# Interface substitutions in a minibinder designed against a PPC domain protein

A phenylalanine on a β-strand, with a proline two residues along, was the most distinctive feature of the site on the target, a PPC domain-containing protein from Pseudomonadota. The site consisted mostly of strands and mixed hydrophobic side chains with polar and charged ones.

Target sequence, possibly one domain of the protein: MTNEAVGEHGPRSIRTPTGHLMVLRQGADVLAELADLAEREAIPSASFVGMGFLSEVTFGFYDFGKKAFDPKTFHNVELASMTGTIAWQNGKPSIHAHGIVAGADFAGVGGHLLGLKVGTGSLEITIAVHDTRLERIVDPGIKANILQL

Starting minibinder, 69 residues: MTKEEMKETAEQMARIIRSAYGSGKVKDVSEEEIIKKIKTVIISSGPYSNDYTEEEIKELAKRVKKLLQ

Backbone model:
Amino acid sequence: MTNEAVGEHGPRSIRTPTGHLMVLRQGADVLAELADLAEREAIPSASFVGMGFLSEVTFGFYDFGKKAFDPKTFHNVELASMTGTIAWQNGKPSIHAHGIVAGADFAGVGGHLLGLKVGTGSLEITIAVHDTRLERIVDPGIKANILQL
Amino acid sequence: MTKEEMKETAEQMARIIRSAYGSGKVKDVSEEEIIKKIKTVIISSGPYSNDYTEEEIKELAKRVKKLLQ
Repeated sequence: MTNEAVGEHGPRSIRTPTGHLMVLRQGADVLAELADLAEREAIPSASFVGMGFLSEVTFGFYDFGKKAFDPKTFHNVELASMTGTIAWQNGKPSIHAHGIVAGADFAGVGGHLLGLKVGTGSLEITIAVHDTRLERIVDPGIKANILQL
Repeated sequence: MTKEEMKETAEQMARIIRSAYGSGKVKDVSEEEIIKKIKTVIISSGPYSNDYTEEEIKELAKRVKKLLQ
């Protein structure tokens, strides 16, 4: 197994019977790489889980009064768990993910993920592809984009 | 987008981006990097995402860069 520069070879992924297994290397923007995979593979929709090491993670807690995220960023933490879905919104990938991270004290913090950058080592993502195109569409009652089944 | 919606969106994006940087380094962030971060926030906002044209994203990035100064 050779180490490879991110720009020349990109992230590695393989197809599995149910979808994809993807390994990201240091410096990768995890959510952007998931969106790129969804476009390249024409993924109709998917569920995914992942774990690895992060140099940077930004969570957002949505404040309905402000209609805005309250963000918080942590550095150099383990991604103990990430779970999410891939769908589509107006012809573009829509990634909805939550996760838990922990540092050297093993204290966990988590929430809605707005950004993840892979740190020293790698990050592994298992992706289960669904054969139905799924969209997130605004629900006028709750004023949020809801996954349409 | 209305002018007020553009202003409010840029303020939100600036708060998110600023959370990742120290105050001194945030002033050095390029417009191109800001565009990339805005796009990541858009694709990852899940239920709370709005749609923006490429032109709107570029305008947002210019406003965010000013706010980070």

All structures and binding changes came from a computational assessment of predicted interfaces, and none was measured. Each candidate was made from the current lead, initially the starting design, and compared with it. Substitutions always refer to the binder.

## 1. Ser19→Thr + Asn50→Glu

Binder Ser19, in helix 1, lay against target Pro71 and hydrogen-bonded to target Thr73, while loop residue Asn50 grazed target Gln89. Predicted binding improved, and this candidate became the current lead. Thr19 kept both partners, and Glu50 made no persistent contact. Threonine's extra methyl group may have suited the neighboring proline, although the two substitutions were not separated.

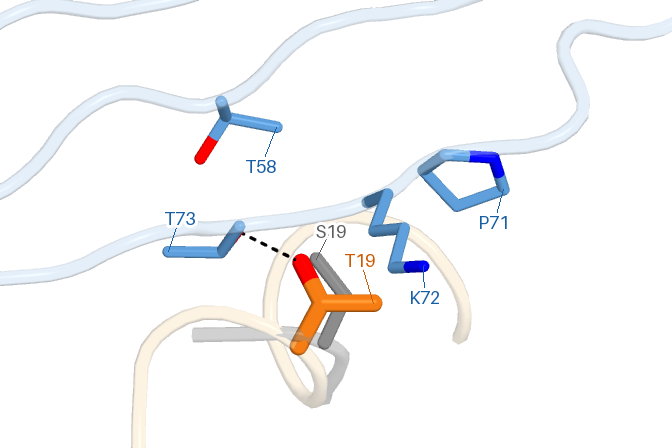
Ser19→Thr, with the old side chain in gray, the new one in orange, and target Thr58, Pro71, Lys72 and Thr73 in blue. The close-ups each come from a single predicted structure, whose polar contacts are dashed; a bond that most other predictions lack is treated as absent in the text.

## 2. Lys37→Val

Binder Lys37, in helix 3, formed a salt bridge with target Glu56. The calculation strongly disfavored valine. No reliable binding pose emerged, probably because a short, uncharged side chain could not pair with the carboxylate.

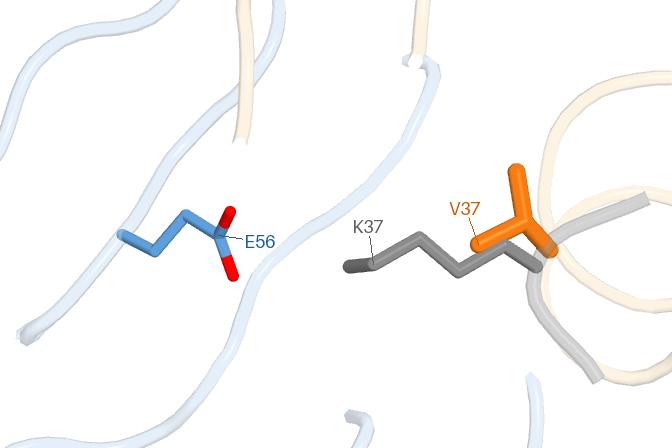
Lys37→Val, superimposed on the earlier design's pose, beside target Glu56.

## 3. Ile43→Tyr + Pro47→Ser + Ser49→Glu + Asp51→Leu

Binder Ile43 was hydrogen-bonded, backbone to backbone, with target Ile95. In the following binder loop, Pro47 contacted target His96 and Asn145, Ser49 bonded to target Gln89 and Asn145, and Asp51 engaged target Asn90 and Lys92. By the model, this candidate was far less likely to bind. It could not be placed with confidence, and the loss could not be assigned to any one substitution.

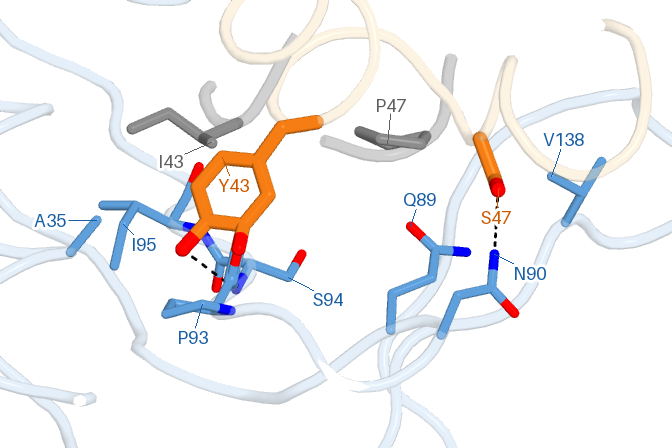
Ile43→Tyr and Pro47→Ser, with target residues including Ala35, Gln89, Ile95 and Val138.

## 4. Gln12→Leu + Arg15→Glu + Thr19→Ser + Pro47→Phe

Binder Gln12 touched target Lys67 and Ala68. Binder Arg15 and Thr19 rested on target Pro71, the threonine also bonding to target Thr73, and binder Pro47 met target His96 and Asn145. The modelled interface deteriorated. Leu12 shifted onto target Phe69 and Pro71, Glu15 stayed on that proline, and Ser19 kept only its hydrogen bonding. Phe47 scarcely reached target Asn145, so a loosened loop may have outweighed the contacts gained elsewhere.

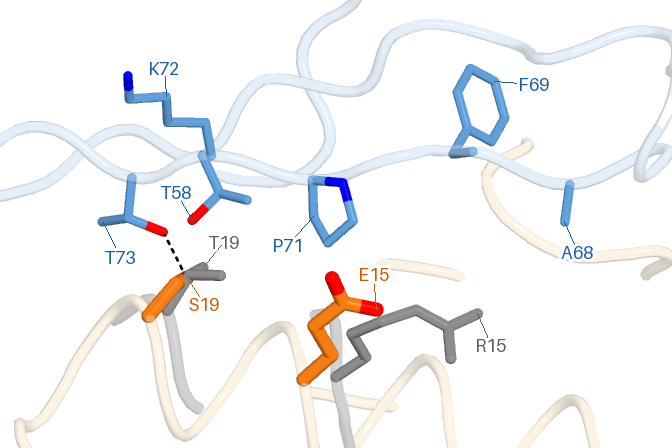
Thr19→Ser and Arg15→Glu, with target residues including Ala68, Phe69, Pro71 and Thr73.

## 5. Ser45→Gly

Binder Ser45, just past the end of helix 3, sat against target Phe69. The substitution was predicted to be beneficial and was carried forward. Gly45 only brushed target Phe69 and Asn145, but binder Ile43 gained packing against target Ala35 and Ile95, and binder Ala20 bonded to target His75. Binder Ser44 and Pro47 gave up some contacts. Glycine's small size and backbone freedom plausibly let the helix settle more closely.

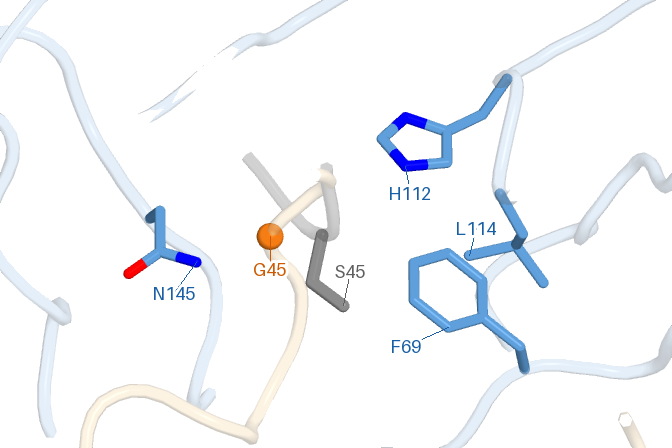
Ser45→Gly among target Phe69, His112, Leu114 and Asn145.

## 6. Arg15→Lys

Binder Arg15 formed a salt bridge with target Asp70 and bonded to the backbone of target Phe69. Predicted binding was essentially unchanged, so the current lead was retained. Lys15 lost the backbone bond, leaned on target Pro71 and approached the like-charged target Lys66. It preserved the salt bridge, which suggested that either cation could serve.

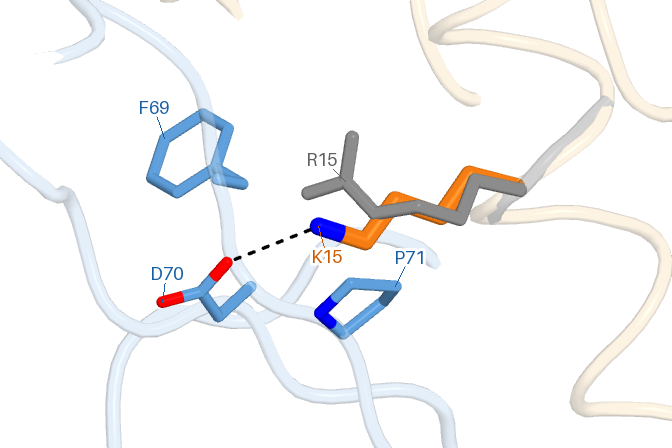
Arg15→Lys beside target Phe69, Asp70 and Pro71.

## 7. Gly45→Leu

Binder Gly45 made only glancing contact with target Phe69 and Asn145. With leucine, predicted binding was sharply reduced, and the model found no dependable pose. Since glycine had also been preferred to serine, the position probably had little room for a side chain or needed an unusually flexible backbone.

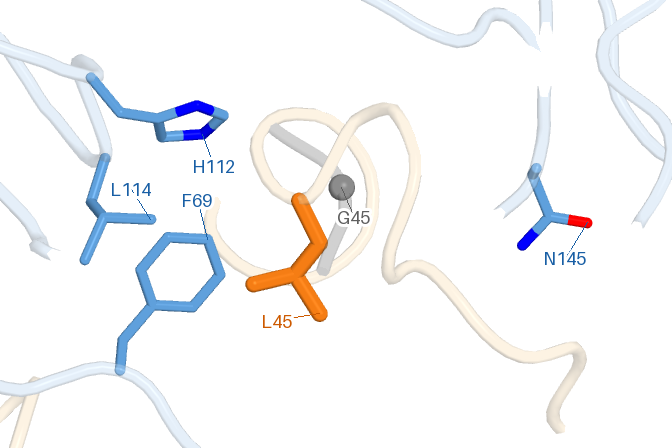
Gly45→Leu among target Phe69, His112, Leu114 and Asn145.

## 8. Val41→Asp + Tyr48→Phe

Binder Val41, in helix 3, skimmed target Leu114, and loop residue Tyr48 lay against target Phe69. The pair was predicted to be highly deleterious, leaving the binder's placement uncertain. A carboxylate beside a leucine, the loss of the tyrosine hydroxyl, or both could have been responsible.

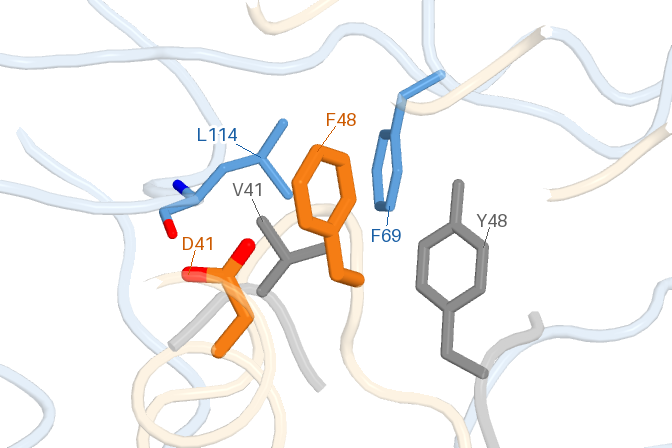
Tyr48→Phe and Val41→Asp, overlaid on the earlier design's pose, with target Phe69 and Leu114.

## 9. Thr19→Asn + Lys37→Tyr

Binder Thr19 contacted target Pro71 and Thr73, and binder Lys37 paired with target Glu56. The model rated this candidate much less likely to bind and gave it no settled pose. Losing the positive charge may have been enough, as in candidate 2, although asparagine could have added to the cost.

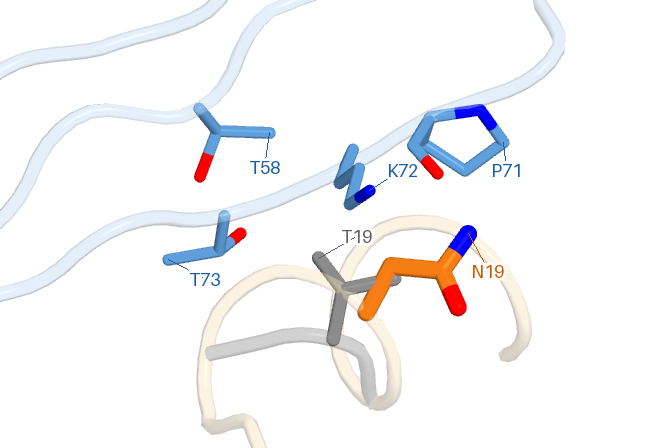
Thr19→Asn, placed on the earlier design's pose, with target Thr58, Pro71, Lys72 and Thr73.

## 10. Arg15→Val + Gly45→Phe

Binder Arg15 engaged target Phe69 and Asp70, while binder Gly45 lay just within reach of target Phe69 and Asn145. The combination was heavily disfavored by the calculation, and no trustworthy complex resulted. Bulk at position 45 was a likely cause, given candidate 7, but valine also removed the charge that had paired with target Asp70.

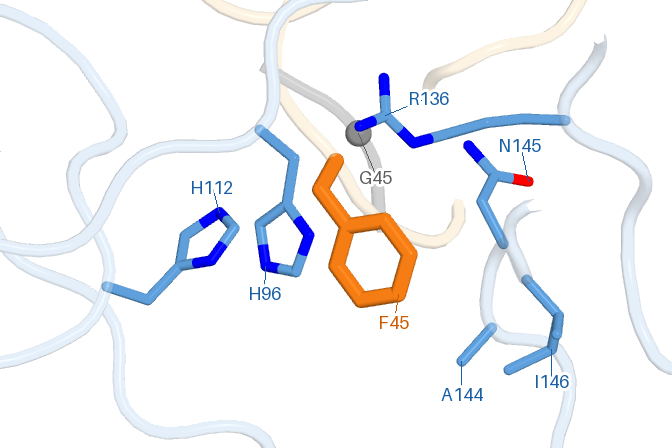
Gly45→Phe, with target residues including His96, His112, Arg136 and Asn145.

## 11. Gly24→Asp

Binder Gly24, in helix 2, had no lasting contact with the target. The substitution was predicted to be neutral and was not adopted. Asp24 likewise found no partner, consistent with a position outside the interface.

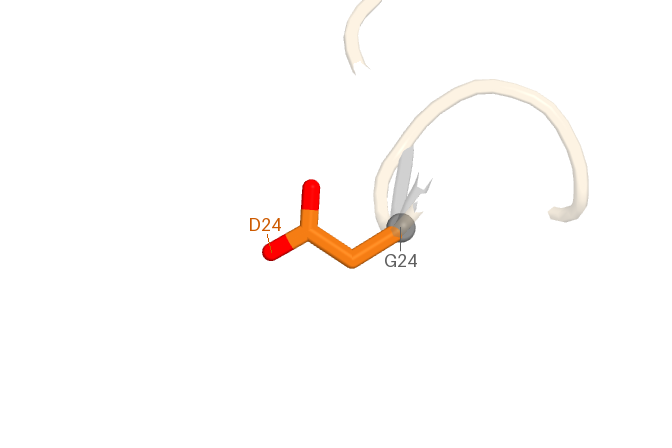
Gly24→Asp, with no target residue near enough to be drawn.

## 12. Lys37→Arg

Binder Lys37 still held its salt bridge to target Glu56. The modelled interface improved, and arginine entered the current lead. Arg37 maintained the bridge despite lying near target Lys117, and the backbone of binder Ser49 switched from target Asn90 to Gln89. The longer side chain and broad guanidinium group may have met the carboxylate more comfortably.

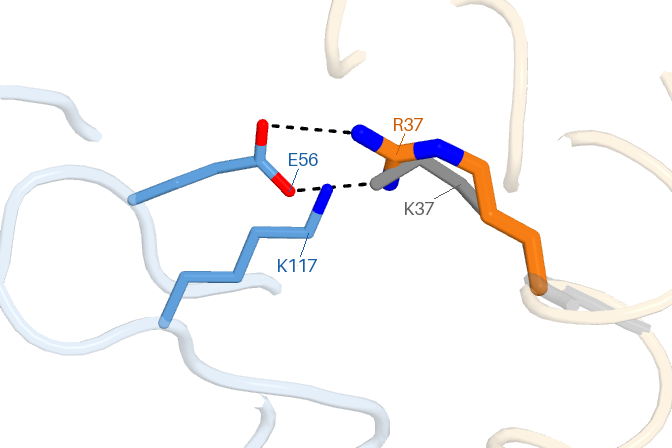
Lys37→Arg with target Glu56 and Lys117.

## 13. Gln12→Asp + Ile43→Ala

Binder Gln12 rested on target Ala68, and binder Ile43 nestled among target Leu31, Ala35 and Ile95. Predicted binding was greatly reduced. Asp12 hardly reached its former partner, while Ala43 retained the backbone bond to target Ile95 but lost the side-chain packing. Uncovering this hydrophobic patch was a plausible cause, though its effect was not isolated.

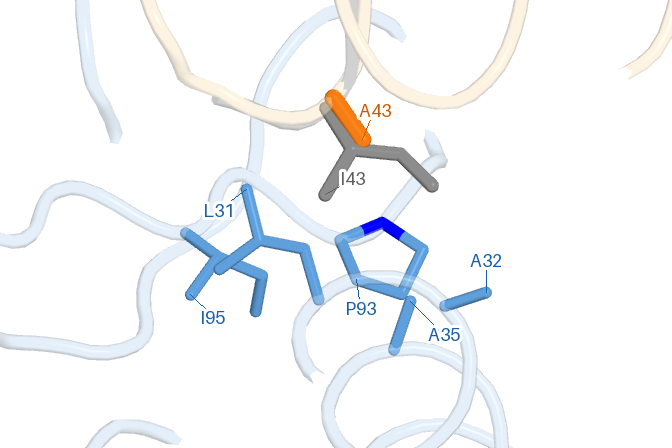
Ile43→Ala facing target Leu31, Ala32, Ala35, Pro93 and Ile95.

## 14. Thr19→Ser + Ile43→Thr

Binder Thr19 touched target Pro71 and Thr73, and binder Ile43 covered target Leu31, Ala35 and Ile95. The modelled interface deteriorated markedly. Ser19 kept both partners, whereas Thr43 held only target Ile95. This again suggested a need for a larger aliphatic residue at position 43, although the return to serine may have contributed.

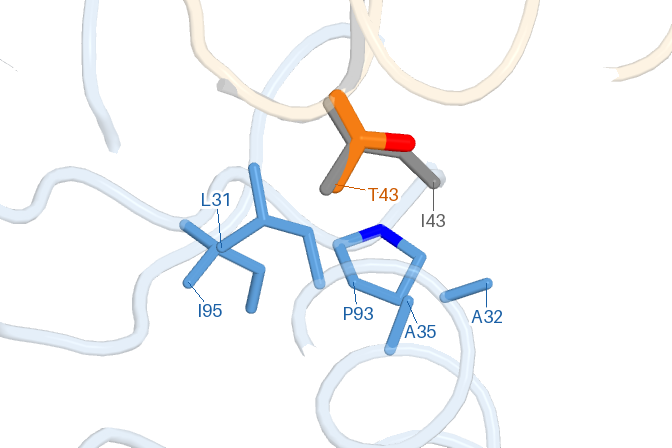
Ile43→Thr facing target Leu31, Ala32, Ala35, Pro93 and Ile95.

## 15. Ile16→Phe + Ala20→Thr + Ser44→Tyr + Ser49→Thr

Binder Ile16 lay against target Pro71 and Leu114, and binder Ala20 grazed target Glu56, Thr73 and His75. Binder Ser44 contacted target His112 and Leu114, while binder Ser49 bonded to target Gln89 and Asn145. The set was predicted to be severely deleterious, with no well-defined pose. Aromatic rings at positions 16 and 44 may have crowded target Leu114, but individual effects remained unresolved.

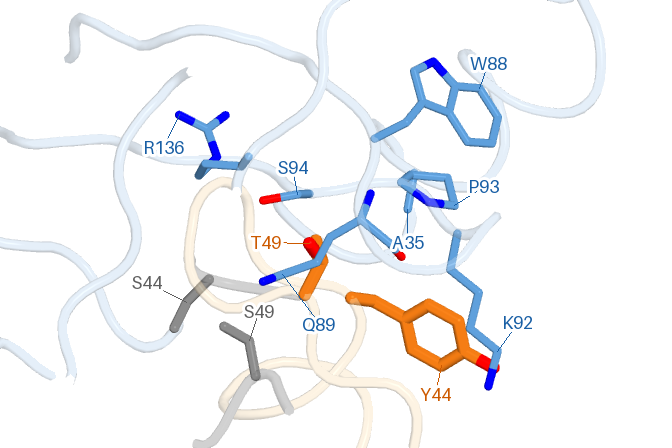
Ser44→Tyr and Ser49→Thr, superimposed on the earlier design's pose, with target residues including Ala35, Trp88, Gln89 and Pro93.

## 16. Met13→Leu + Arg15→Lys + Gly22→Pro + Tyr52→Lys

Binder Met13 and Gly22 had no stable target partners. Binder Arg15 contacted target Phe69, Asp70 and Pro71, and binder Tyr52 brushed target Lys92. The calculation favored this candidate, and all four substitutions were kept. Lys15 retained target Asp70 and Pro71, binder Tyr48 gained a hydrogen bond to the backbone of target Phe69, and the other new residues made little or no contact. These contacts did not clearly explain the gain, particularly as Arg15→Lys alone had been neutral.

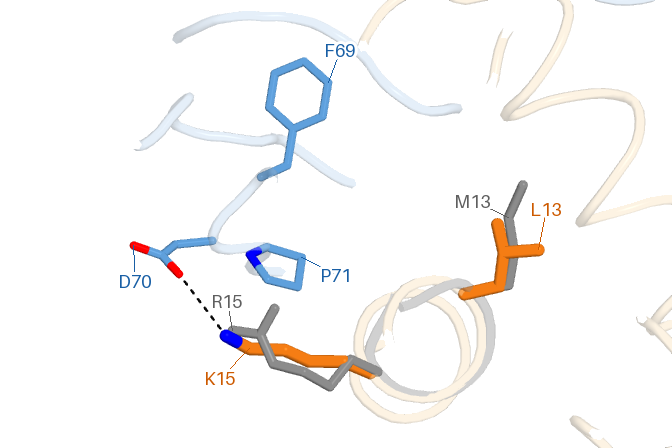
Arg15→Lys and Met13→Leu, with target Phe69, Asp70 and Pro71.

## 17. Thr19→Tyr

Binder Thr19 sat on target Pro71 and hydrogen-bonded to target Thr73. Tyrosine reduced predicted binding substantially. It still touched the proline but lost the hydrogen bond, and binder Ala20 and Gly46 lost their backbone bonds to target His75 and Asn145, respectively. The ring was probably too large for the position and displaced the binder.

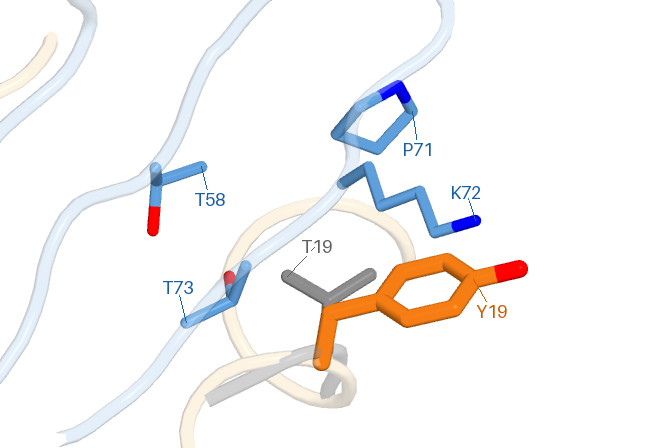
Thr19→Tyr with target Thr58, Pro71, Lys72 and Thr73.

## Final design and preferences of the target

Candidate 16 was the best design overall. Its interface was confidently modelled, and its predicted binding was much improved over the start. It carried Met13→Leu + Arg15→Lys + Ser19→Thr + Gly22→Pro + Lys37→Arg + Ser45→Gly + Asn50→Glu + Tyr52→Lys.

Final sequence: MTKEEMKETAEQLAKIIRTAYPSGKVKDVSEEEIIKRIKTVIISGGPYSEDKTEEEIKELAKRVKKLLQ

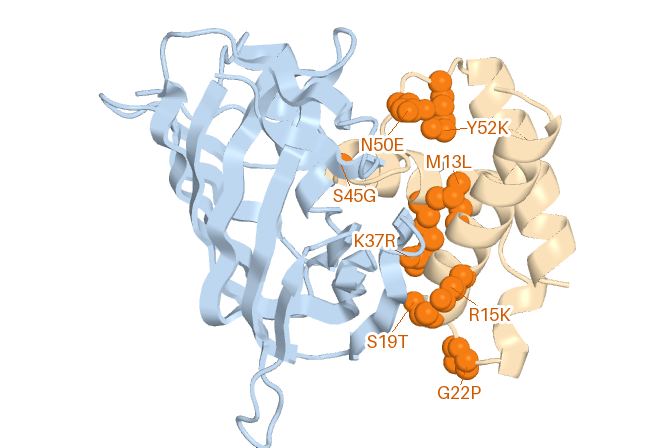
The final complex, with the target in pale blue, the binder in pale orange, and side chains that differ from the start as orange spheres.

In binder helix 1, the predictions favored a small hydroxyl-bearing residue at position 19, threonine in the best design, against target Pro71 and Thr73. Either lysine or arginine at position 15 paired with target Asp70, while binder Ile16 covered target Pro71 and Leu114.

In helix 3, they favored a cation at position 37, preferably arginine, opposite target Glu56, and isoleucine at position 43 on the hydrophobic patch around target Ala35 and Ile95. Binder Glu33 and Thr40, never varied, added contacts with target Lys117 and Asp29, respectively. The following loop fared best with glycine at position 45. In the final model it laid Pro47 and Tyr48 against target Phe69 and bonded to target Asn145 through Gly46 and Ser49.

The clearest things to avoid, by the model, were loss of the charge at binder position 37 and bulk at 19 or 45. Smaller residues at 43, aromatic residues at 16, 43, 44 or 47, and Val41→Asp + Tyr48→Phe were also disfavored, although these were seen only in combinations.